Target, the bacterial glycine cleavage system H protein: MAKMNGCDIPEDLYYNIEKHVWGKIESDGTVLMGMTSVAASLAGKLLYITPKKVGQKVIQLKSVATVESGKYVGPVPAPFGGEILEINEDLKADVSSINSDPYGKGWVCKIKPADIEADKKNLLTGKEAVEAYKKKIEADGIKCE

Starting binder, an 86-residue minibinder: REPLDYRHLAFLDPDTMTPPVVDRIFAQLGLADLRRRLGTRRIVRFLRWMIRSGAFARFVRSQRSLAEFPREFARVVEAGVDRFAR

Computed backbone of the complex, before any changes:
């Protein structure tokens, strides 16, 4: 697990670094997605999430959900566009899982992607993503924990 | 307490601009009395229109001050809800 200033950056995910979102392409071709550890740190302790509904379609980088903290109200952008297949219902009971486990229990939704290859052009993964994210974390003075 | 960072409001999806979300935003901005006077449902309808039309993004981009945002937002919402409810 790569790390910079306390921020975890898994290597096996697709990222939009500027929007601070991650996507994982599953073996069945669906995409699991959520907010990065950086996004969660910047927002502060999350208190509410208001997701879109199963069956709704989203365009890449448009919002699948609104999240709220004491100082932040903002979108969770989709790393891959497509149809929302599943919402993490456990988050309604404990939204702070996004803060404590952003890449595990804190997943936001699952998407049936419309065009994975087209959307990858706006994303980074692997060592390239880790190095780019480390540079952004350093440049912006971001600290997790 | 830190003031609400309004800059991300422009990117919210109108379908997630629900009555509870509106209630909490207005409370955070110190506008609970205005919300009660105008009615949450009418505010939701107006804000969704603002988001869909691009007017909300334009309004947010025009703002320069976290401290002044609640007053400017209140003015726009009050004027818009009155016109929208005609």
């Amino acid at each position: 697990m790569a790390k910079m200033n306390g921020c975890d950056i898994p290597e096996d995910l697709y990222y939009n670094i500027e929007k601070h979102v991650w996507g994982k392409i599953e073996s069945d071709g669906t995409v699991l997605m959520g907010m990065t550890s950086v996004a969660a740190s910047l927002a502060g302790k999350l208190l509410y999430i208001t997701p879109k509904k199963v069956g709704q379609k989203v365009i890449q980088l448009k919002s699948v959900a609104t999240v709220e903290s004491g100082k932040y109200v903002g979108p969770v952008p989709a790393p891959f566009g497509g149809e929302i297949l599943e919402i993490n219902e456990d988050l309604k009971a404990d939204v702070s899982s996004i803060n404590s486990d952003p890449y595990g229990k804190g997943w936001v939704c699952k998407i049936k992607p419309a065009d994975i290859e087209a959307d990858k052009k706006n994303l980074l993964t692997g060592k390239e993503a880790v190095e780019a994210y480390k540079k952004k974390i350093e440049a912006d003075g971001i600290k997790c924990e | 307490r830190e003031p609400l960072d309004y800059r991300h409001l422009a990117f919210l999806d109108p379908d997630t601009m629900t009555p509870p979300v509106v209630d909490r935003i207005f409370a955070q901005l110190g506008l609970a009395d205005l919300r009660r006077r105008l009615g949450t449902r009418r505010i939701v309808r107006f804000l969704r229109w603002m988001i869909r039309s691009g007017a909300f993004a334009r309004f947010v981009r025009s703002q320069r001050s976290l401290a002044e945002f609640p007053r400017e937002f209140a003015r726009v919402v009050e004027a818009g809800v009155d016109r929208f409810a005609r």

The site spanned several strands and loops of the target. The binder's N-terminal loop and first helix lay against target Lys71 to Pro75, the next loop reached target Thr50, Lys52, Gln56 and Thr66, and the second helix met target Tyr48, Thr50, Glu68 to Gly70, and Val73. All structures and binding changes came from computational prediction, not measurement. Each mutant was built on and compared with the parent sequence, the highest-ranked binder at that point.

## Mutant 1

Binder Val21, resting on target Thr50 from the second helix, was changed to Pro. The mutant ranked far lower. Pro still touched Thr50, but it lacks a backbone NH and may have distorted the helix.

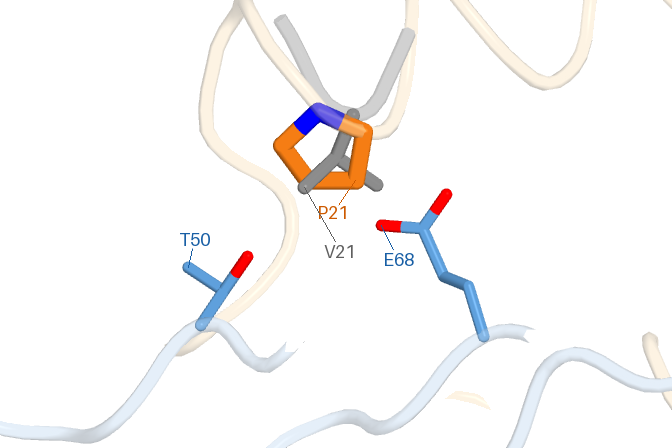
Val21 to Pro near target Thr50 and Glu68, with the old side chain gray, the new one orange and target residues blue. The close-ups each come from a single predicted structure, whose polar contacts are dashed; the discussion ignores those that don't recur across predictions.

## Mutant 2

Two binder replacements were combined, Thr16 to Asp and Pro19 to Leu. Thr16, in the loop, had touched target Thr50 and Lys52 and hydrogen-bonded to Thr66; Pro19, in the second helix, had no consistent partner. Predicted binding was essentially unchanged. Asp16 hydrogen-bonded to target Ser63 and Thr66, while Leu19 stayed clear of the target.

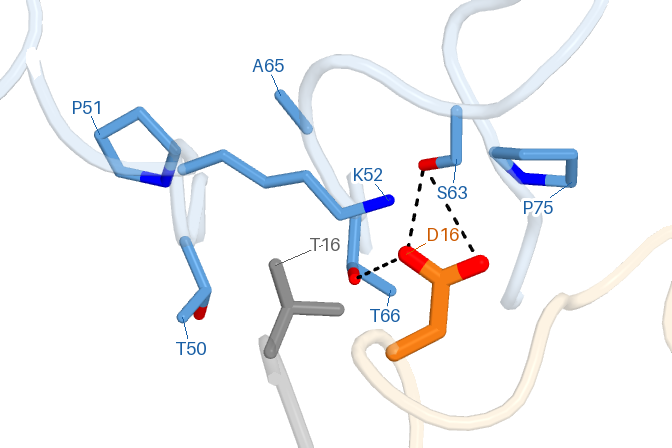
Thr16 to Asp near target Thr50, Lys52, Ser63 and Thr66.

## Mutant 3

Binder Thr16 to Asp was tested alone, at the same contact with target Thr50, Lys52 and Thr66. It ranked level with the parent sequence. Asp16 again bonded to Ser63 and Thr66, but binder Asp13 lost its salt bridge to Lys52, so gains and losses may have cancelled.

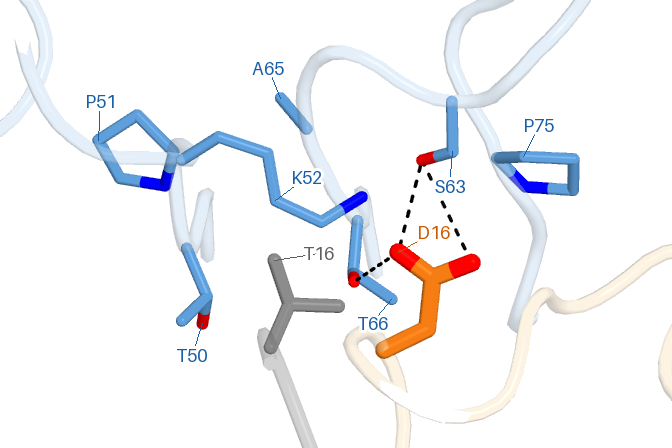
Thr16 to Asp among target Thr50, Lys52, Ser63 and Thr66.

## Mutant 4

Binder Gln28, which hydrogen-bonded from the second helix to the backbone of target Ser69 and Gly70, became Lys. This was predicted to improve binding, and the mutant became the parent sequence. Lys28 kept the Ser69 bond and lay against Gly70 and Val73. Its long chain probably covered more surface, with its charge suited to nearby target Glu68.

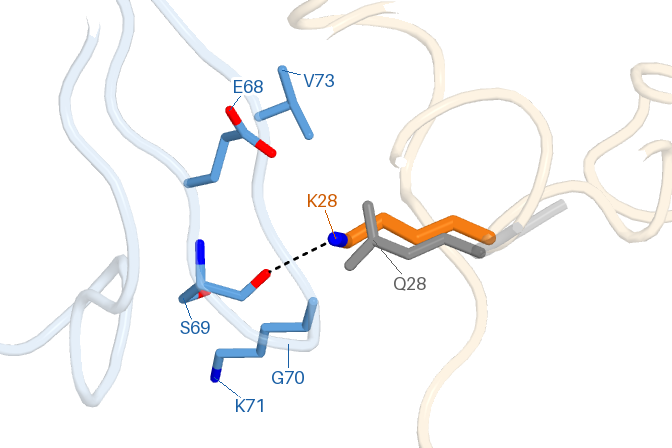
Gln28 to Lys beside target Glu68, Ser69, Gly70 and Val73.

## Mutant 5

Binder Val21, on target Thr50, and Lys28, on target Ser69, Gly70 and Val73, were both changed to Ala. The result was a much poorer predicted binder. Ala21 only grazed Thr50 and Glu68, and Ala28 had no lasting contact. The second helix probably lost its grip, though neither replacement was isolated.

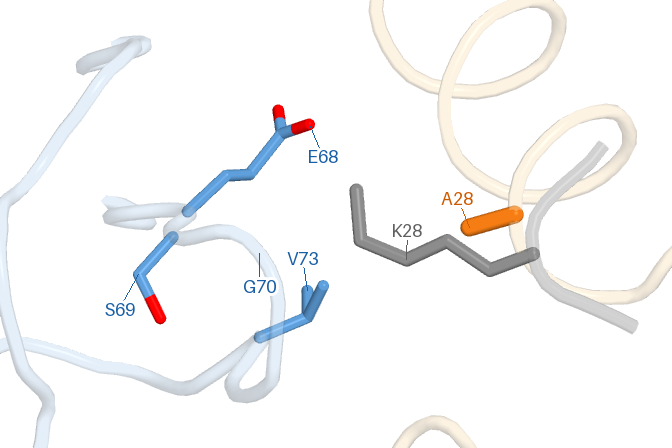
Lys28 to Ala near target Glu68, Ser69, Gly70 and Val73.

## Mutant 6

Binder Asp13 to Glu was paired with Arg24 to Met. Asp13, in the loop, had formed a salt bridge with target Lys52; Arg24, in the second helix, had lain against Tyr48 and paired with Glu68. The mutant ranked far lower and could not be placed reliably on the target. Met cannot form a salt bridge, a plausible but untested cause.

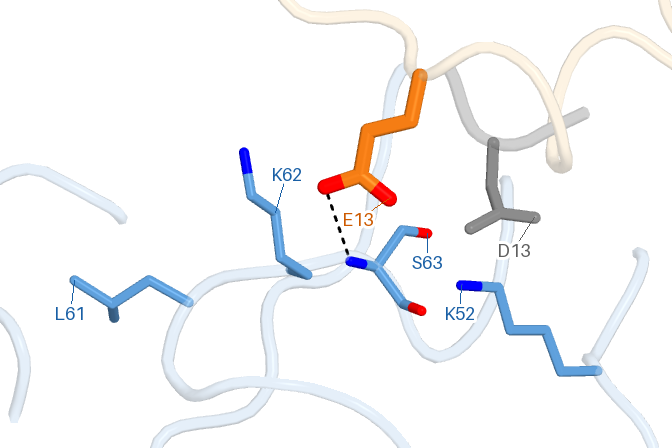
Asp13 to Glu near target Lys52, Lys62 and Ser63.

## Mutant 7

Binder Asp13, the partner of target Lys52, was changed to Ser. Predicted binding held steady. Ser13 merely brushed Lys52 and Ser63, while binder Asp15 gained contact with Lys52. The salt bridge from position 13 thus appeared dispensable.

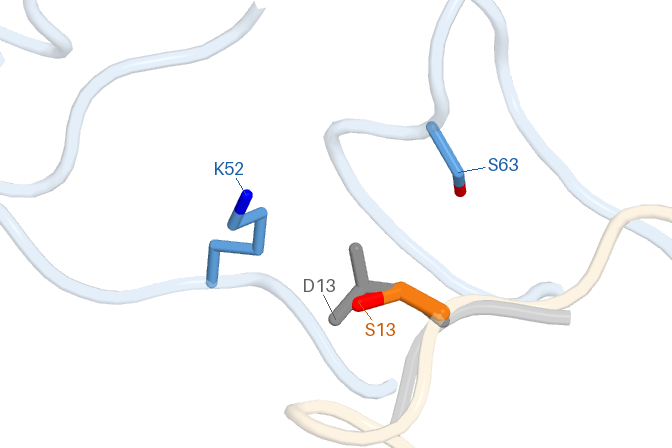
Asp13 to Ser near target Lys52 and Ser63.

## Mutant 8

The binder's first helix received Leu9 to Gln and Phe11 to Ile, residues that had touched target Val73 and Pro75, respectively. Together they were predicted to weaken binding greatly, and no dependable binding arrangement emerged. A polar amide may have suited the nonpolar Val73 poorly, but the two effects were not separated.

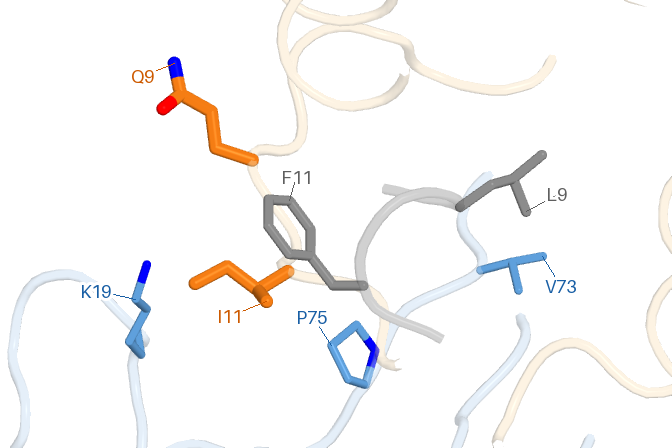
Leu9 to Gln and Phe11 to Ile, with target Lys19, Val73 and Pro75.

## Mutant 9

Binder Phe11 to Asn was combined with Thr16 to Asp. Phe11 had rested on target Pro75, and Thr16 on Thr50, Lys52 and Thr66. The mutant was a better predicted binder, and both replacements were carried forward. Asn11 still touched Pro75, and Asp16 formed a salt bridge with Lys52 and hydrogen bonds to Ser63 and Thr66. Asp16 had been neutral before Lys28 was present, so the gain may have come from Asn11 or from the combination.

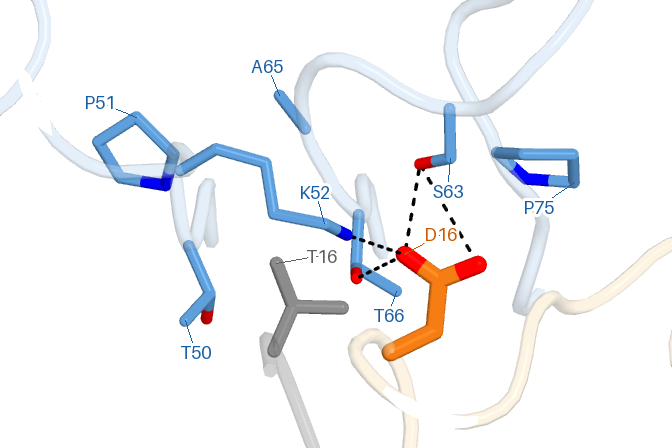
Thr16 to Asp with target Lys52, Ser63, Thr66 and Pro75.

## Mutant 10

Binder Leu4 to Ile accompanied His8 to Met. Leu4, in the N-terminal loop, had touched target Tyr72 and Val73, and His8, in the first helix, had met Tyr72. The pair was predicted to impair binding severely. Met8 stayed on Tyr72, but Ile4 only skimmed Lys71, suggesting a looser fit around the tyrosine.

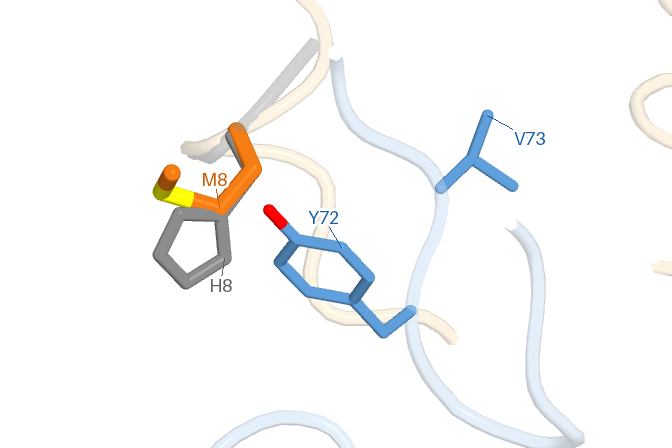
His8 to Met beside target Tyr72 and Val73.

## Mutant 11

Binder Leu9, on target Val73, was changed to its isomer Ile. The mutant ranked far below the parent sequence. Ile9 still touched Val73, although binder Leu4 no longer did. Branching next to the backbone may have disturbed the helix or its fit, implying that hydrophobicity alone was not enough.

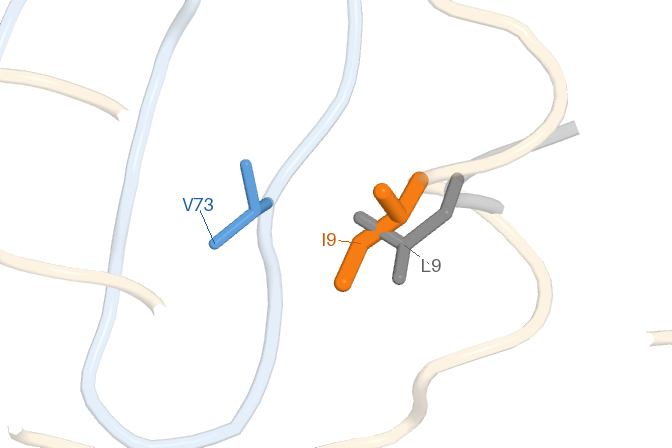
Leu9 to Ile beside target Val73.

## Mutant 12

The binder loop received Asp13 to Glu and Thr18 to Ser. Asp13 by then lay against target Ser63 and hydrogen-bonded to its backbone, while Thr18 scarcely reached Thr50. The pair was predicted to strengthen binding and entered the parent sequence. Glu13 kept the Ser63 bond and extended to Lys62, while Ser18 remained marginal. The longer reach may have helped, although Glu13 was not tested alone. Its acceptance here also pointed to Met24 as the likelier problem in mutant 6.

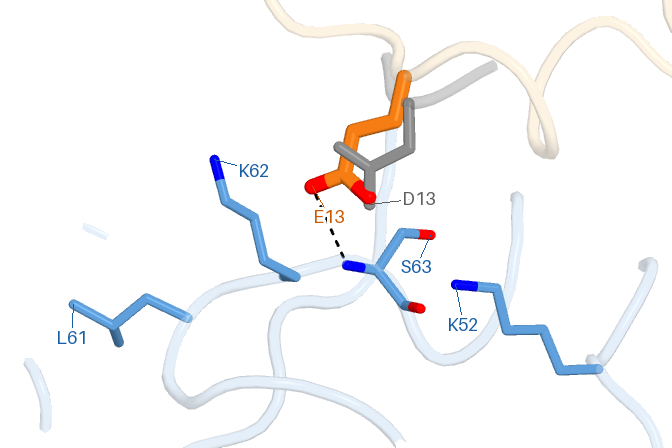
Asp13 to Glu beside target Lys52, Lys62 and Ser63.

## Mutant 13

Binder Asp16, hydrogen-bonded to target Ser63 and Thr66, became Tyr. This gave a far poorer predicted binder. Tyr16 spread over Thr50, Thr66, Glu68 and Val73 and bonded to Glu68, but the Ser63 and Thr66 bonds vanished, and binder Glu13 and Asp15 lost packing. The ring probably displaced a loop that accommodated the smaller Thr or Asp.

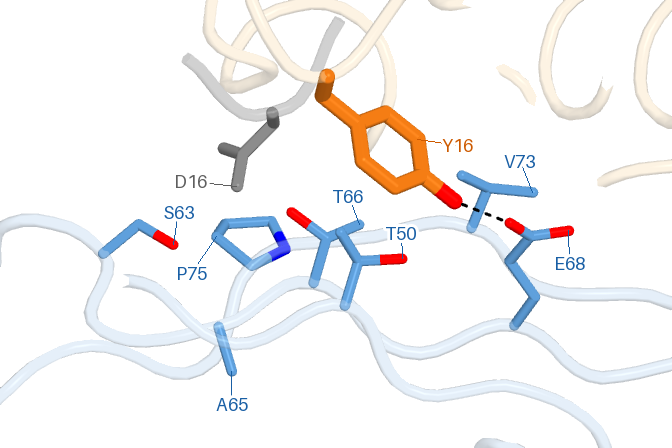
Asp16 to Tyr among target Thr50, Ser63, Thr66, Glu68 and Val73.

## Mutant 14

Binder Leu9 to Tyr was combined with Leu12 to Phe. Both leucines had touched target Val73, and Leu12, in the loop, also met Gly74. The mutant ranked much lower. The rings kept these contacts and Phe12 reached Pro75, but the backbone hydrogen bond between binder Asp5 and target Lys71 disappeared. The added bulk may have pushed the N-terminal loop away.

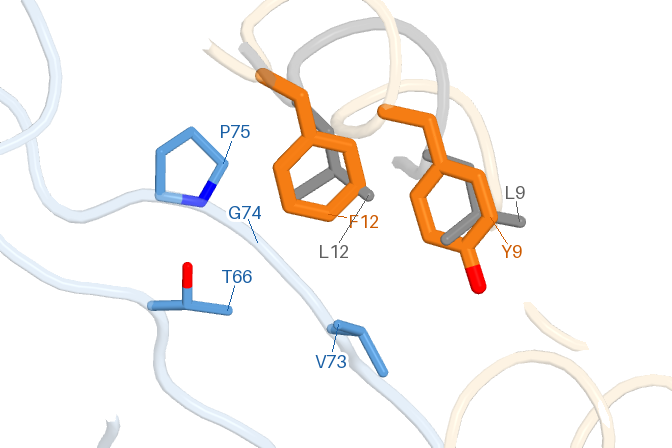
Leu9 to Tyr and Leu12 to Phe near target Val73, Gly74 and Pro75.

## Mutant 15

Binder Leu4, then against target Lys71 and Tyr72, became Phe, and Leu9, on Val73, became Gln. A large weakening of binding was predicted. Phe4 shifted to Val73, and Gln9 hydrogen-bonded to the backbone of Lys71 and Val73. Those bonds apparently did not make up for the leucines' fit.

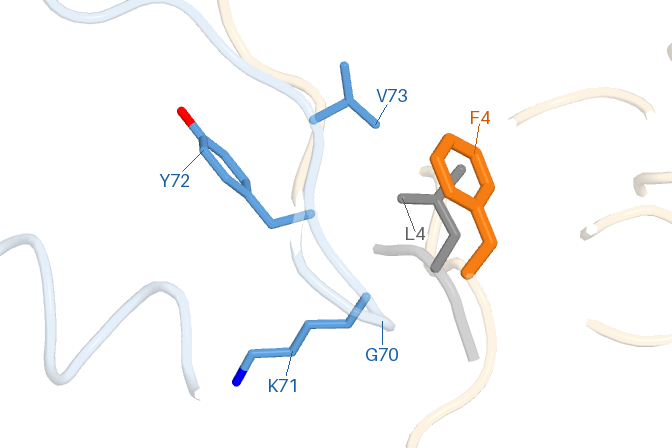
Leu4 to Phe near target Lys71, Tyr72 and Val73.

## Mutant 16

Binder Leu4 to Ile was paired with His8 to Ser. Both original residues had touched target Tyr72, and Leu4 also Lys71. The mutant ranked lower. Ile4 moved to Val73, while Ser8 stayed on Tyr72 and bonded to the Val73 backbone. Binder Glu2 lost its salt bridge to Lys71, again suggesting a poorly seated N-terminal loop.

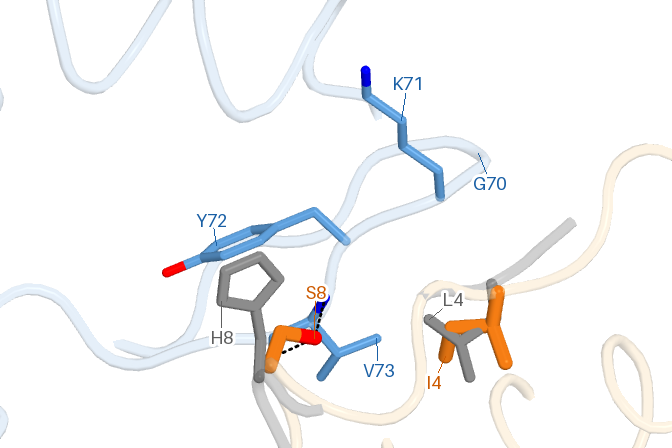
Leu4 to Ile and His8 to Ser near target Lys71, Tyr72 and Val73.

## The resulting binder

Mutant 12 was the best overall: REPLDYRHLANLEPDDMSPPVVDRIFAKLGLADLRRRLGTRRIVRFLRWMIRSGAFARFVRSQRSLAEFPREFARVVEAGVDRFAR

It carried Phe11 to Asn, Asp13 to Glu, Thr16 to Asp, Thr18 to Ser and Gln28 to Lys. It ranked far above the starting binder, and its interface was modelled with confidence.

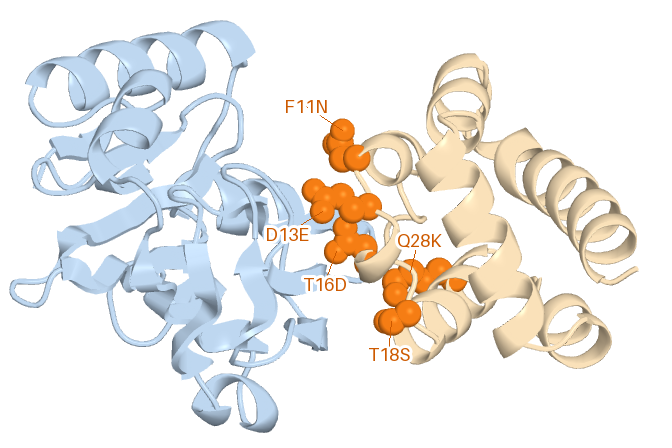
The whole final complex, with the target pale blue, the binder pale orange and side chains differing from the start as orange spheres.

## What the predictions favored

Along target Lys71 to Gly74, the predictions favored a close, largely nonpolar fit from binder Leu4, His8, Leu9 and Leu12. Every mutant altering these ranked lower, though only Leu9 was tested alone. Binder Glu2 paired with Lys71, Asp5 bonded to its backbone and Ile25 touched Val73. Target Pro75 did not need an aromatic partner, since Asn11 served.

In the binder loop, the predictions favored acidic side chains: Glu13 at target Lys62 and Ser63, Asp15 paired with Lys52, and a compact Asp16 bonded to Ser63 and Thr66. Position 13 also tolerated Ser. In the second helix, they favored Val21 against target Thr66 and Glu68, with long, basic Arg24 and Lys28 both forming salt bridges to Glu68 while lying against Tyr48 and Val73, respectively.

The changes to avoid were Ile at binder position 9, Tyr at 16 and Pro at 21. On the weaker evidence of paired replacements, the predictions also disfavored Gln at 9, aromatic rings at 4, 9 and 12, Ile at 4, loss of the charge at 24, and trimming 21 and 28 to Ala.